Design review of a nanobody against a polyketide cyclase

The starting design was a 117-residue nanobody modelled against a polyketide cyclase from Erwiniaceae, possibly one domain of the full protein. It sat with CDR3 against a largely hydrophobic patch of the target, while CDR1 and CDR2 met a neighbouring loop and helix. All structures and outcomes here came from computational prediction and may not reflect real binding.

Target sequence: MLPSHVVTQTIARNWVDLYETIWKPTFFPRWAAGLSQSEMSPQGERWKTSGPAGEVLIRFTDHNPYGIMDHYVDSGLGKEVYVPMRIIANEQGAQVMITLFCDSLTSEAHFAEDIAAVERDLQTLNQLMTG

Starting nanobody: QVQLQESGGGLVEAGGSLRLSCLGSGLISELKDMGWFRQAPGKEREFVASIALDDGSTNYADSVKGRFTISRDNAKNTVYLQMSSLKPEDTAVYYCAGRISWPFRVWGQGTQVTVSS

This is the structural model for those sequences.
């Protein structure tokens, strides 16, 4: 069982409206700087983009009524890393959540850096959706 | 792309020693942590050891503490696993792994280590 951390961000938008705006893979580069540095292009059941150290392939969850935006990131050799991402209702607004898992390869200091980067990405998403 | 290439695997008698090397190439400036995992036939891949490339802090699986030492040579873009007091249960394919930032991982192709009794 790995240590984990949930990054959460409240956004002043109806949660269904938010999900319908951001669920498509092509929207991720607008806010997810830690995930993608170029446009998403389809490649079979996955999507290709440029990550921080080269090409990555990402498998996204299909459109659904549950606010699930889970995705699986392959930086090469077919080894996927699970990224749970969810949108839930919070009264008239929404709450977006991303879970990070700290594996044994990652130092505590570097895990804290990862958390901070995801926090900044969700802040960017909030600014896009409310600005 | 970052690429990782393992070397140094082979056949060794129980109680013996072996040194594995992992050479990083490509966009290696993005690597922040490197380490070793191993996989025996029919088992899941398990953690062995890791090292943070900036400050050299290390972590080891309990099963290898005191027997294995991970080290780095940043000038050569290489990480080493010195294995001593080898046991038959250390038999596995050993994979080098690298971490750039969550959730990005890179993996080598693996090198076989076989420990005979």
């Amino acid at each position: 069982m790995l240590p984990s951390h949930v990054v959460t961000q409240t956004i002043a938008r109806n949660w269904v409206d938010l999900y319908e705006t951001i669920w498509k893979p092509t929207f991720f580069p607008r806010w997810a700087a830690g995930l993608s540095q170029s446009e998403m292009s389809p490649q079979g059941e996955r999507w290709k983009t440029s990550g921080p150290a080269g090409e990555v392939l990402i498998r996204f969850t299909d459109h659904n009524p549950y606010g699930i935006m889970d995705h699986y990131v392959d930086s090469g050799l077919g080894k996927e890393v699970y990224v749970p991402m969810r949108i839930i209702a919070n009264e008239q607004g929404a709450q977006v959540m991303i879970t990070l898992f700290c594996d044994s390869l990652t130092s505590e200091a570097h895990f804290a850096e990862d958390i901070a980067a995801v926090e900044r990405d969700l802040q960017t998403l909030n600014q896009l959706m409310t600005g | 792309q970052v690429q990782l290439q393992e070397s140094g695997g082979g056949l060794v008698e129980a109680g013996g020693s072996l040194r594995l090397s992992c050479l990083g190439s490509g966009l290696i400036s993005e690597l922040k942590d490197m380490g070793w995992f191993r996989q025996a036939p029919g088992k899941e891949r398990e953690f062995v050891a890791s090292i943070a490339l900036d400050d050299g802090s290390t972590n080891y699986a309990d099963s290898v503490k005191g027997r294995f030492t991970i080290s780095r040579d940043n000038a050569k873009n290489t990480v080493y696993l010195q294995m001593s007091s080898l046991k038959p249960e250390d038999t596995a394919v050993y994979y080098c792994a690298g971490r750039i930032s969550w959730p990005f991982r890179v993996w080598g192709q693996g090198t076989q280590v076989t420990v005979s009794s």

Numbering is sequential along each chain, with no antibody scheme applied. In CDR3, Trp102, Pro103 and Phe104 lay against target residues including Leu35, Val56, Val73, Val83 and Leu100. Binder Arg99 and Arg105 formed salt bridges with target Asp114 and Asp103, respectively, while binder Asp33 and Asp54 hydrogen-bonded to target His110. Each candidate was compared with the baseline, the best design up to that point.

The A52D/R105K candidate looked like a better binder than the starting design in the prediction. In CDR2, Ala52 had only grazed target Ser107 and His110, whereas Asp52 rested against both and hydrogen-bonded to Ser107. Binder Asp33 also gained a bond to the Ser107 backbone. Lys105 in CDR3 kept the salt bridge to target Asp103 but lost the arginine's backbone bond to target Ser75. The added polar contacts plausibly drove the gain, though neither mutation was tested alone. This became the baseline.

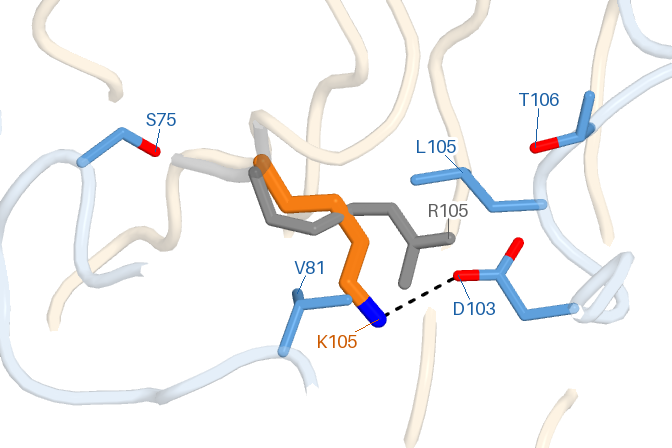
R105K near target Ser75, Asp103 and Leu105, with the old side chain gray, the new one orange and target residues blue. In every panel, a dashed line is a polar contact in that particular model; a bond that most other predictions lack is treated as absent in the text.

The E30K/S101G candidate showed essentially unchanged predicted binding. Glu30 in CDR1 had leaned on target Ala53, and Lys30 only skimmed target Pro52. At CDR3 position 101, both serine and glycine had marginal contact with target Asp114. Neither original side chain appeared to contribute much, and the baseline stayed.

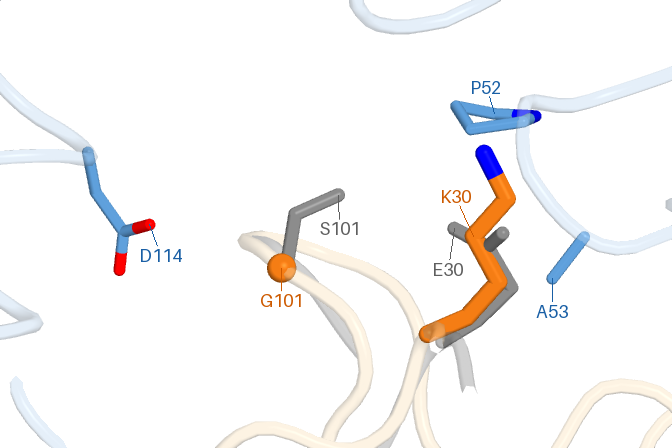
E30K/S101G with target Pro52, Ala53 and Asp114.

Under G35R/D52L, predicted affinity fell sharply. Gly35 in CDR1 had just brushed target Leu105, and Arg35 added a salt bridge to target Asp103 and a hydrogen bond to Thr106. However, Leu52 could not keep the bond to target Ser107, and binder Asp33 lost its bonds to Ser107 and His110. The new contacts apparently did not repay the damage to this polar network, and the pair was dropped.

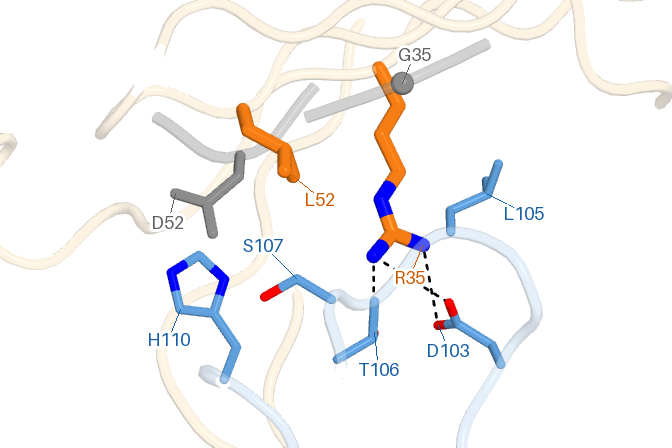
G35R/D52L with target Asp103, Leu105, Thr106, Ser107 and His110.

The R99H/I100V candidate was predicted to be a better binder than the baseline. In CDR3, His99 replaced the arginine's salt bridge to target Asp114 with a hydrogen bond and kept its contacts with target Leu105 and Thr106. Val100 touched target Pro52 and Ala53 as isoleucine had, and framework Val2 gained a backbone-to-backbone bond with Ala53. The smaller residues may have let the binder settle more closely. Both were carried forward.

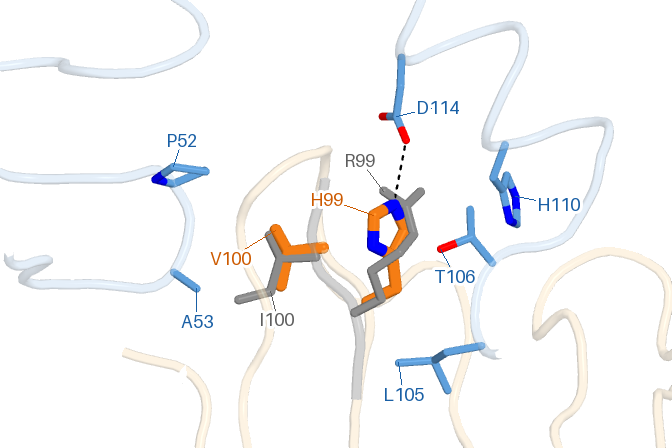
R99H/I100V with target Pro52, Ala53, Leu105, Thr106 and Asp114.

The L31I/W102N candidate showed better predicted binding. CDR1 position 31 had no persistent target contact with either residue. Asn102 gave up the tryptophan's contacts with target Val83, Ile98 and Val118, but stayed against Leu100 and kept the backbone bond to Asp114. The contacts did not explain the gain, although they suggested that the large ring was dispensable. This became the new baseline.

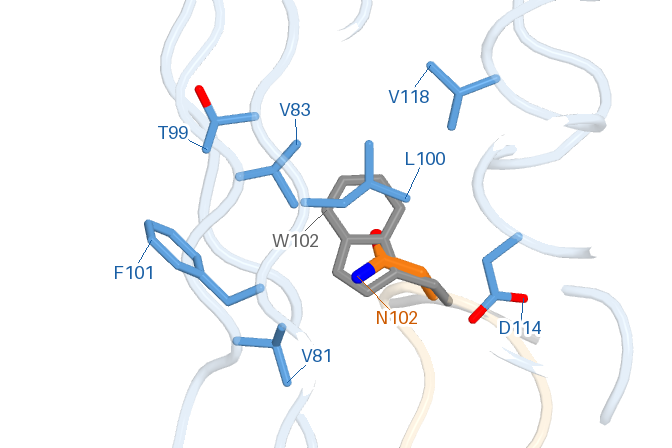
W102N with target Val83, Leu100, Asp114 and Val118.

Under G35M/H99F, predicted affinity dropped steeply, and no reliable pose emerged. Phenylalanine could not make the side-chain hydrogen bonds that His99 had offered target Thr106 and Asp114, and methionine added bulk where Gly35 had sat near target Leu105. Either could have been responsible, and neither was kept.

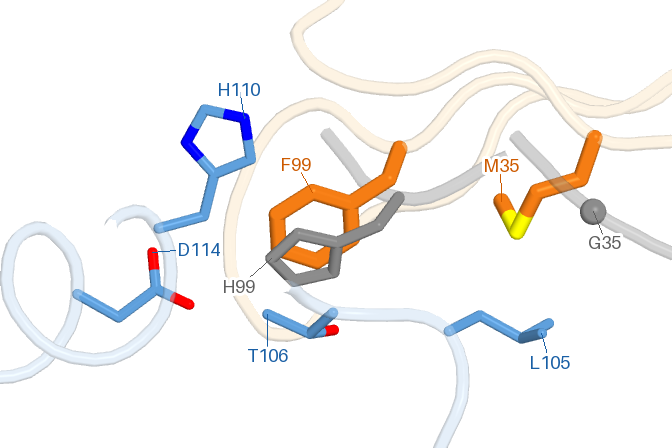
G35M/H99F with target Leu105, Thr106, His110 and Asp114.

The G35P/D54Y candidate looked like a far worse binder than the baseline in the model. Pro35 pressed on target Leu105, while Tyr54 in CDR2 lost the aspartate's hydrogen bond to target His110. Binder Ser50 also lost its bond to the backbone of target Ser104. Proline may have distorted its strand and shifted CDR2, but the two effects could not be separated. The baseline stood.

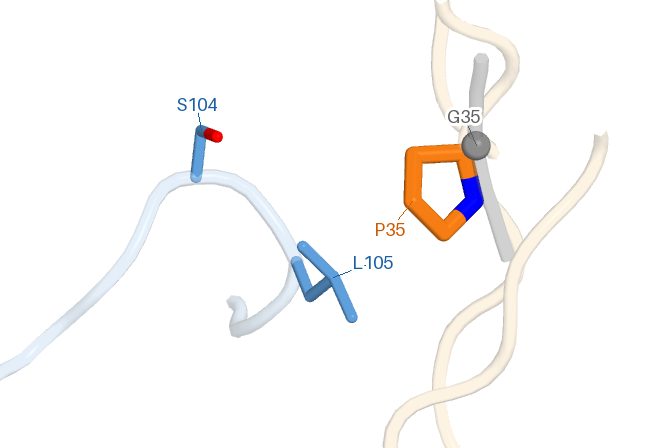
G35P with target Ser104 and Leu105.

The N59Y/H99T candidate showed poorer predicted binding. CDR2 position 59 remained at the fringe, its faint contact moving from target Ser104 to Ser107. Thr99 touched target Asp103 and Leu105 but was probably too short to reproduce the histidine's bonds to Thr106 and Asp114. The bonds from binder Val2 and Ser50 also disappeared, and the candidate was set aside.

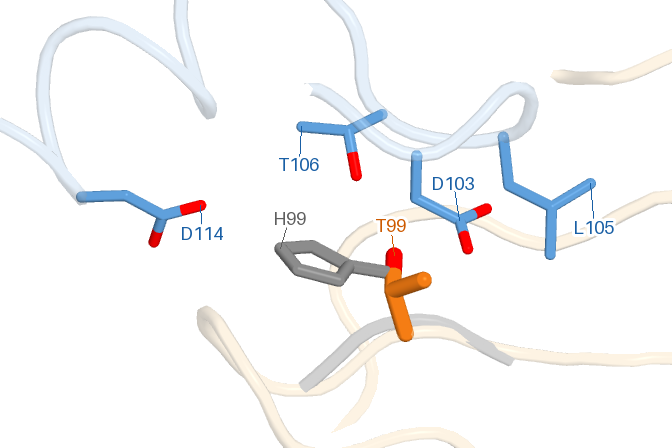
H99T with target Asp103, Leu105, Thr106 and Asp114.

Under S50A/G98P, predicted affinity moved far downward, leaving no trustworthy pose. Alanine removed the CDR2 hydroxyl that had bonded to the backbone of target Ser104. Proline replaced a glycine that lay close to target Leu105 at the base of CDR3, and may have restricted the loop's shape. These explanations remained conjecture, and the baseline was retained.

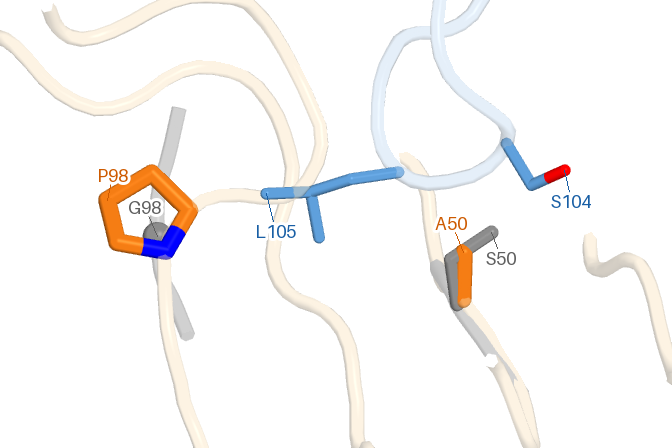
S50A/G98P laid onto the earlier design's pose, with target Ser104 and Leu105.

The G35A/D52Y candidate was predicted to be a much worse binder than the baseline. Ala35, like glycine, scarcely reached target Leu105. Tyr52 lay against target Thr106 and Ser107 but lacked the aspartate's hydrogen bond to Ser107. As with Leu52, a bulkier residue seemed a poor substitute for a short polar one, although both came with a mutation of Gly35. The pair was discarded.

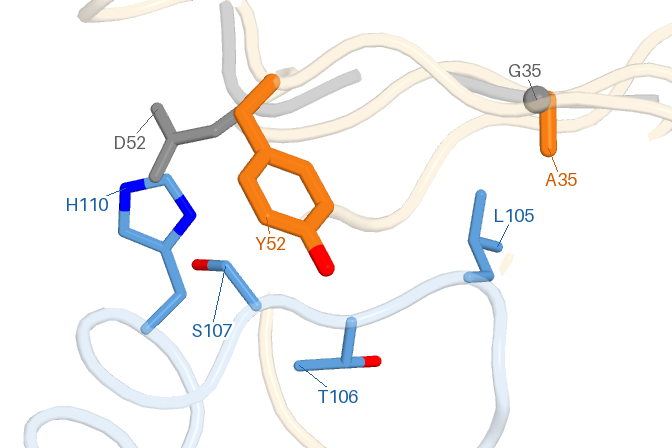
G35A/D52Y with target Leu105, Thr106, Ser107 and His110.

The D33S/S101F candidate showed much poorer predicted binding. Ser33 bonded to the backbone of target Leu105 in place of the aspartate's bonds to Ser107 and His110. Phe101 turned a marginal position into one that touched target Gly34 and Ala117, and binder Asp52 picked up a bond to His110. These gains apparently could not make up for Asp33, or the ring carried a cost of its own. The baseline was kept.

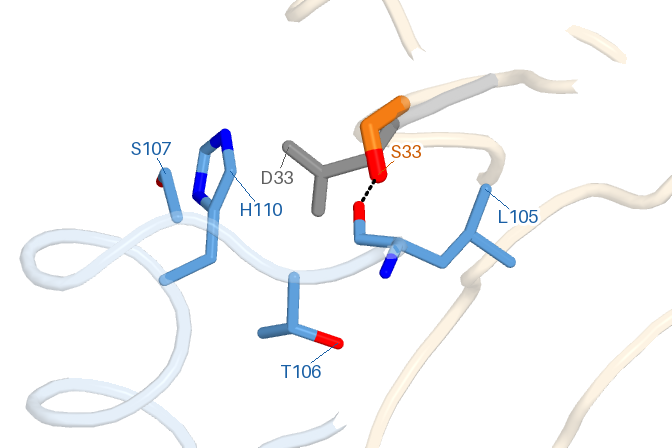
D33S with target Leu105, Thr106, Ser107 and His110.

Under L27V/G98F, predicted affinity declined. The shorter Val27 in CDR1 lost the leucine's contact with target Ala53, and Phe98 gained no real hold on target Leu105. Framework Tyr95 and Trp107 came away from target Leu77, and binder Asp54 ended up near the like charge of target Glu113. This suggested a less favorable seating, and neither mutation was adopted.

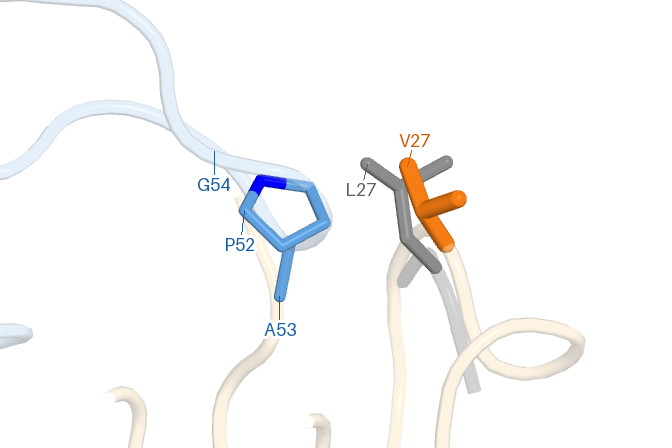
L27V with target Pro52, Ala53 and Gly54.

The L27T/F104P candidate looked like a worse binder than the baseline in the prediction. Thr27 lost steady contact with the target. Phe104 had spanned target Leu35, Pro52, Val56 and Val73, of which proline reached only Val56. Binder Asn102 also traded its bond to target Asp114 for one to the backbone of target Phe101. Reduced hydrophobic contact was a likely cause, and the baseline held.

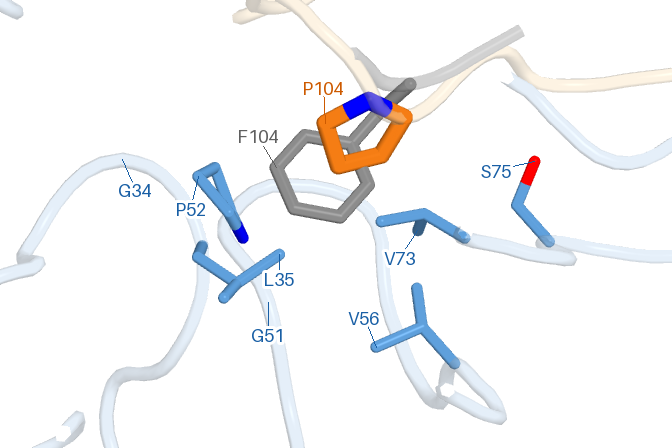
F104P with target Leu35, Pro52, Val56 and Val73.

The D33L/F104Y candidate showed far poorer predicted binding. Leu33 still touched target Thr106 and His110 but made neither of the aspartate's hydrogen bonds, and binder Asp52 and Asp54 lost their original bonds too. Tyr104 kept target Pro52 and Val56 and added Gly51, but left Leu35 and Val73, perhaps because its hydroxyl suited that greasy surface poorly. Both regions were disturbed, and the pair was dropped.

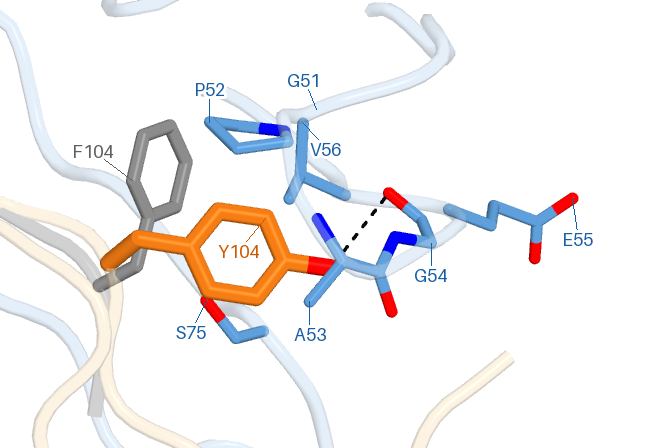
F104Y with target Gly51, Pro52 and Val56.

Under S101L/P103L, predicted affinity fell a long way. Leu101 made only glancing contact with target Asp114 and Ala117. Pro103 had nestled among target Leu35, Val73, Val81 and Val83, whereas Leu103 kept only Val83 and shifted toward Leu100. Binder Phe104 lost target Val73, and binder His99 lost its bond to target Thr106, suggesting that proline had helped shape CDR3. The baseline remained.

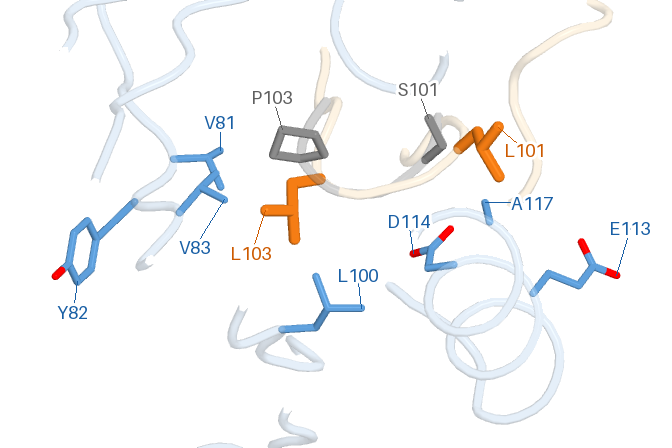
S101L/P103L with target Val81, Val83, Leu100, Asp114 and Ala117.

The best design overall carried L31I/A52D/R99H/I100V/W102N/R105K. It was predicted to bind far better than the start, with a confidently modelled interface.

Final nanobody: QVQLQESGGGLVEAGGSLRLSCLGSGLISEIKDMGWFRQAPGKEREFVASIDLDDGSTNYADSVKGRFTISRDNAKNTVYLQMSSLKPEDTAVYYCAGHVSNPFKVWGQGTQVTVSS

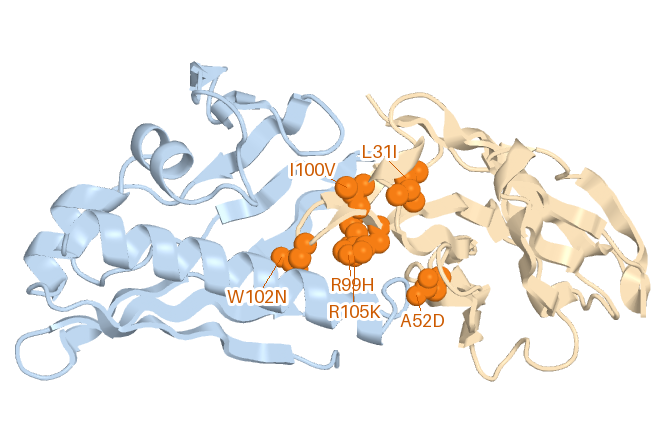
The final complex, with the target pale blue, the binder pale orange and side chains that differ from the start as orange spheres.

Because every candidate paired two mutations, the preferences at single positions remained inferences. The predictions favored a binder that covered the target's hydrophobic Leu35, Val56, Val73, Val81 and Val83 with Pro103 and Phe104, and met target Pro52 and Ala53 with aliphatic Val100 and Leu27. Along the target's Ser104 to His110 stretch, they favored short hydrogen-bonding side chains: Asp33, Ser50, Asp52 and Asp54. Binder His99 suited the space between target Thr106 and Asp114, asparagine sufficed at binder position 102, and a positive charge at binder position 105 paired with target Asp103.

The changes to avoid, as far as the predictions showed, were replacing those polar residues with nonpolar or aromatic ones, altering the binder's Pro103 and Phe104 pair, and adding bulk at binder Gly35, Gly98 or Ser101. Extra contacts were of little predicted value when established hydrogen bonds were lost alongside them.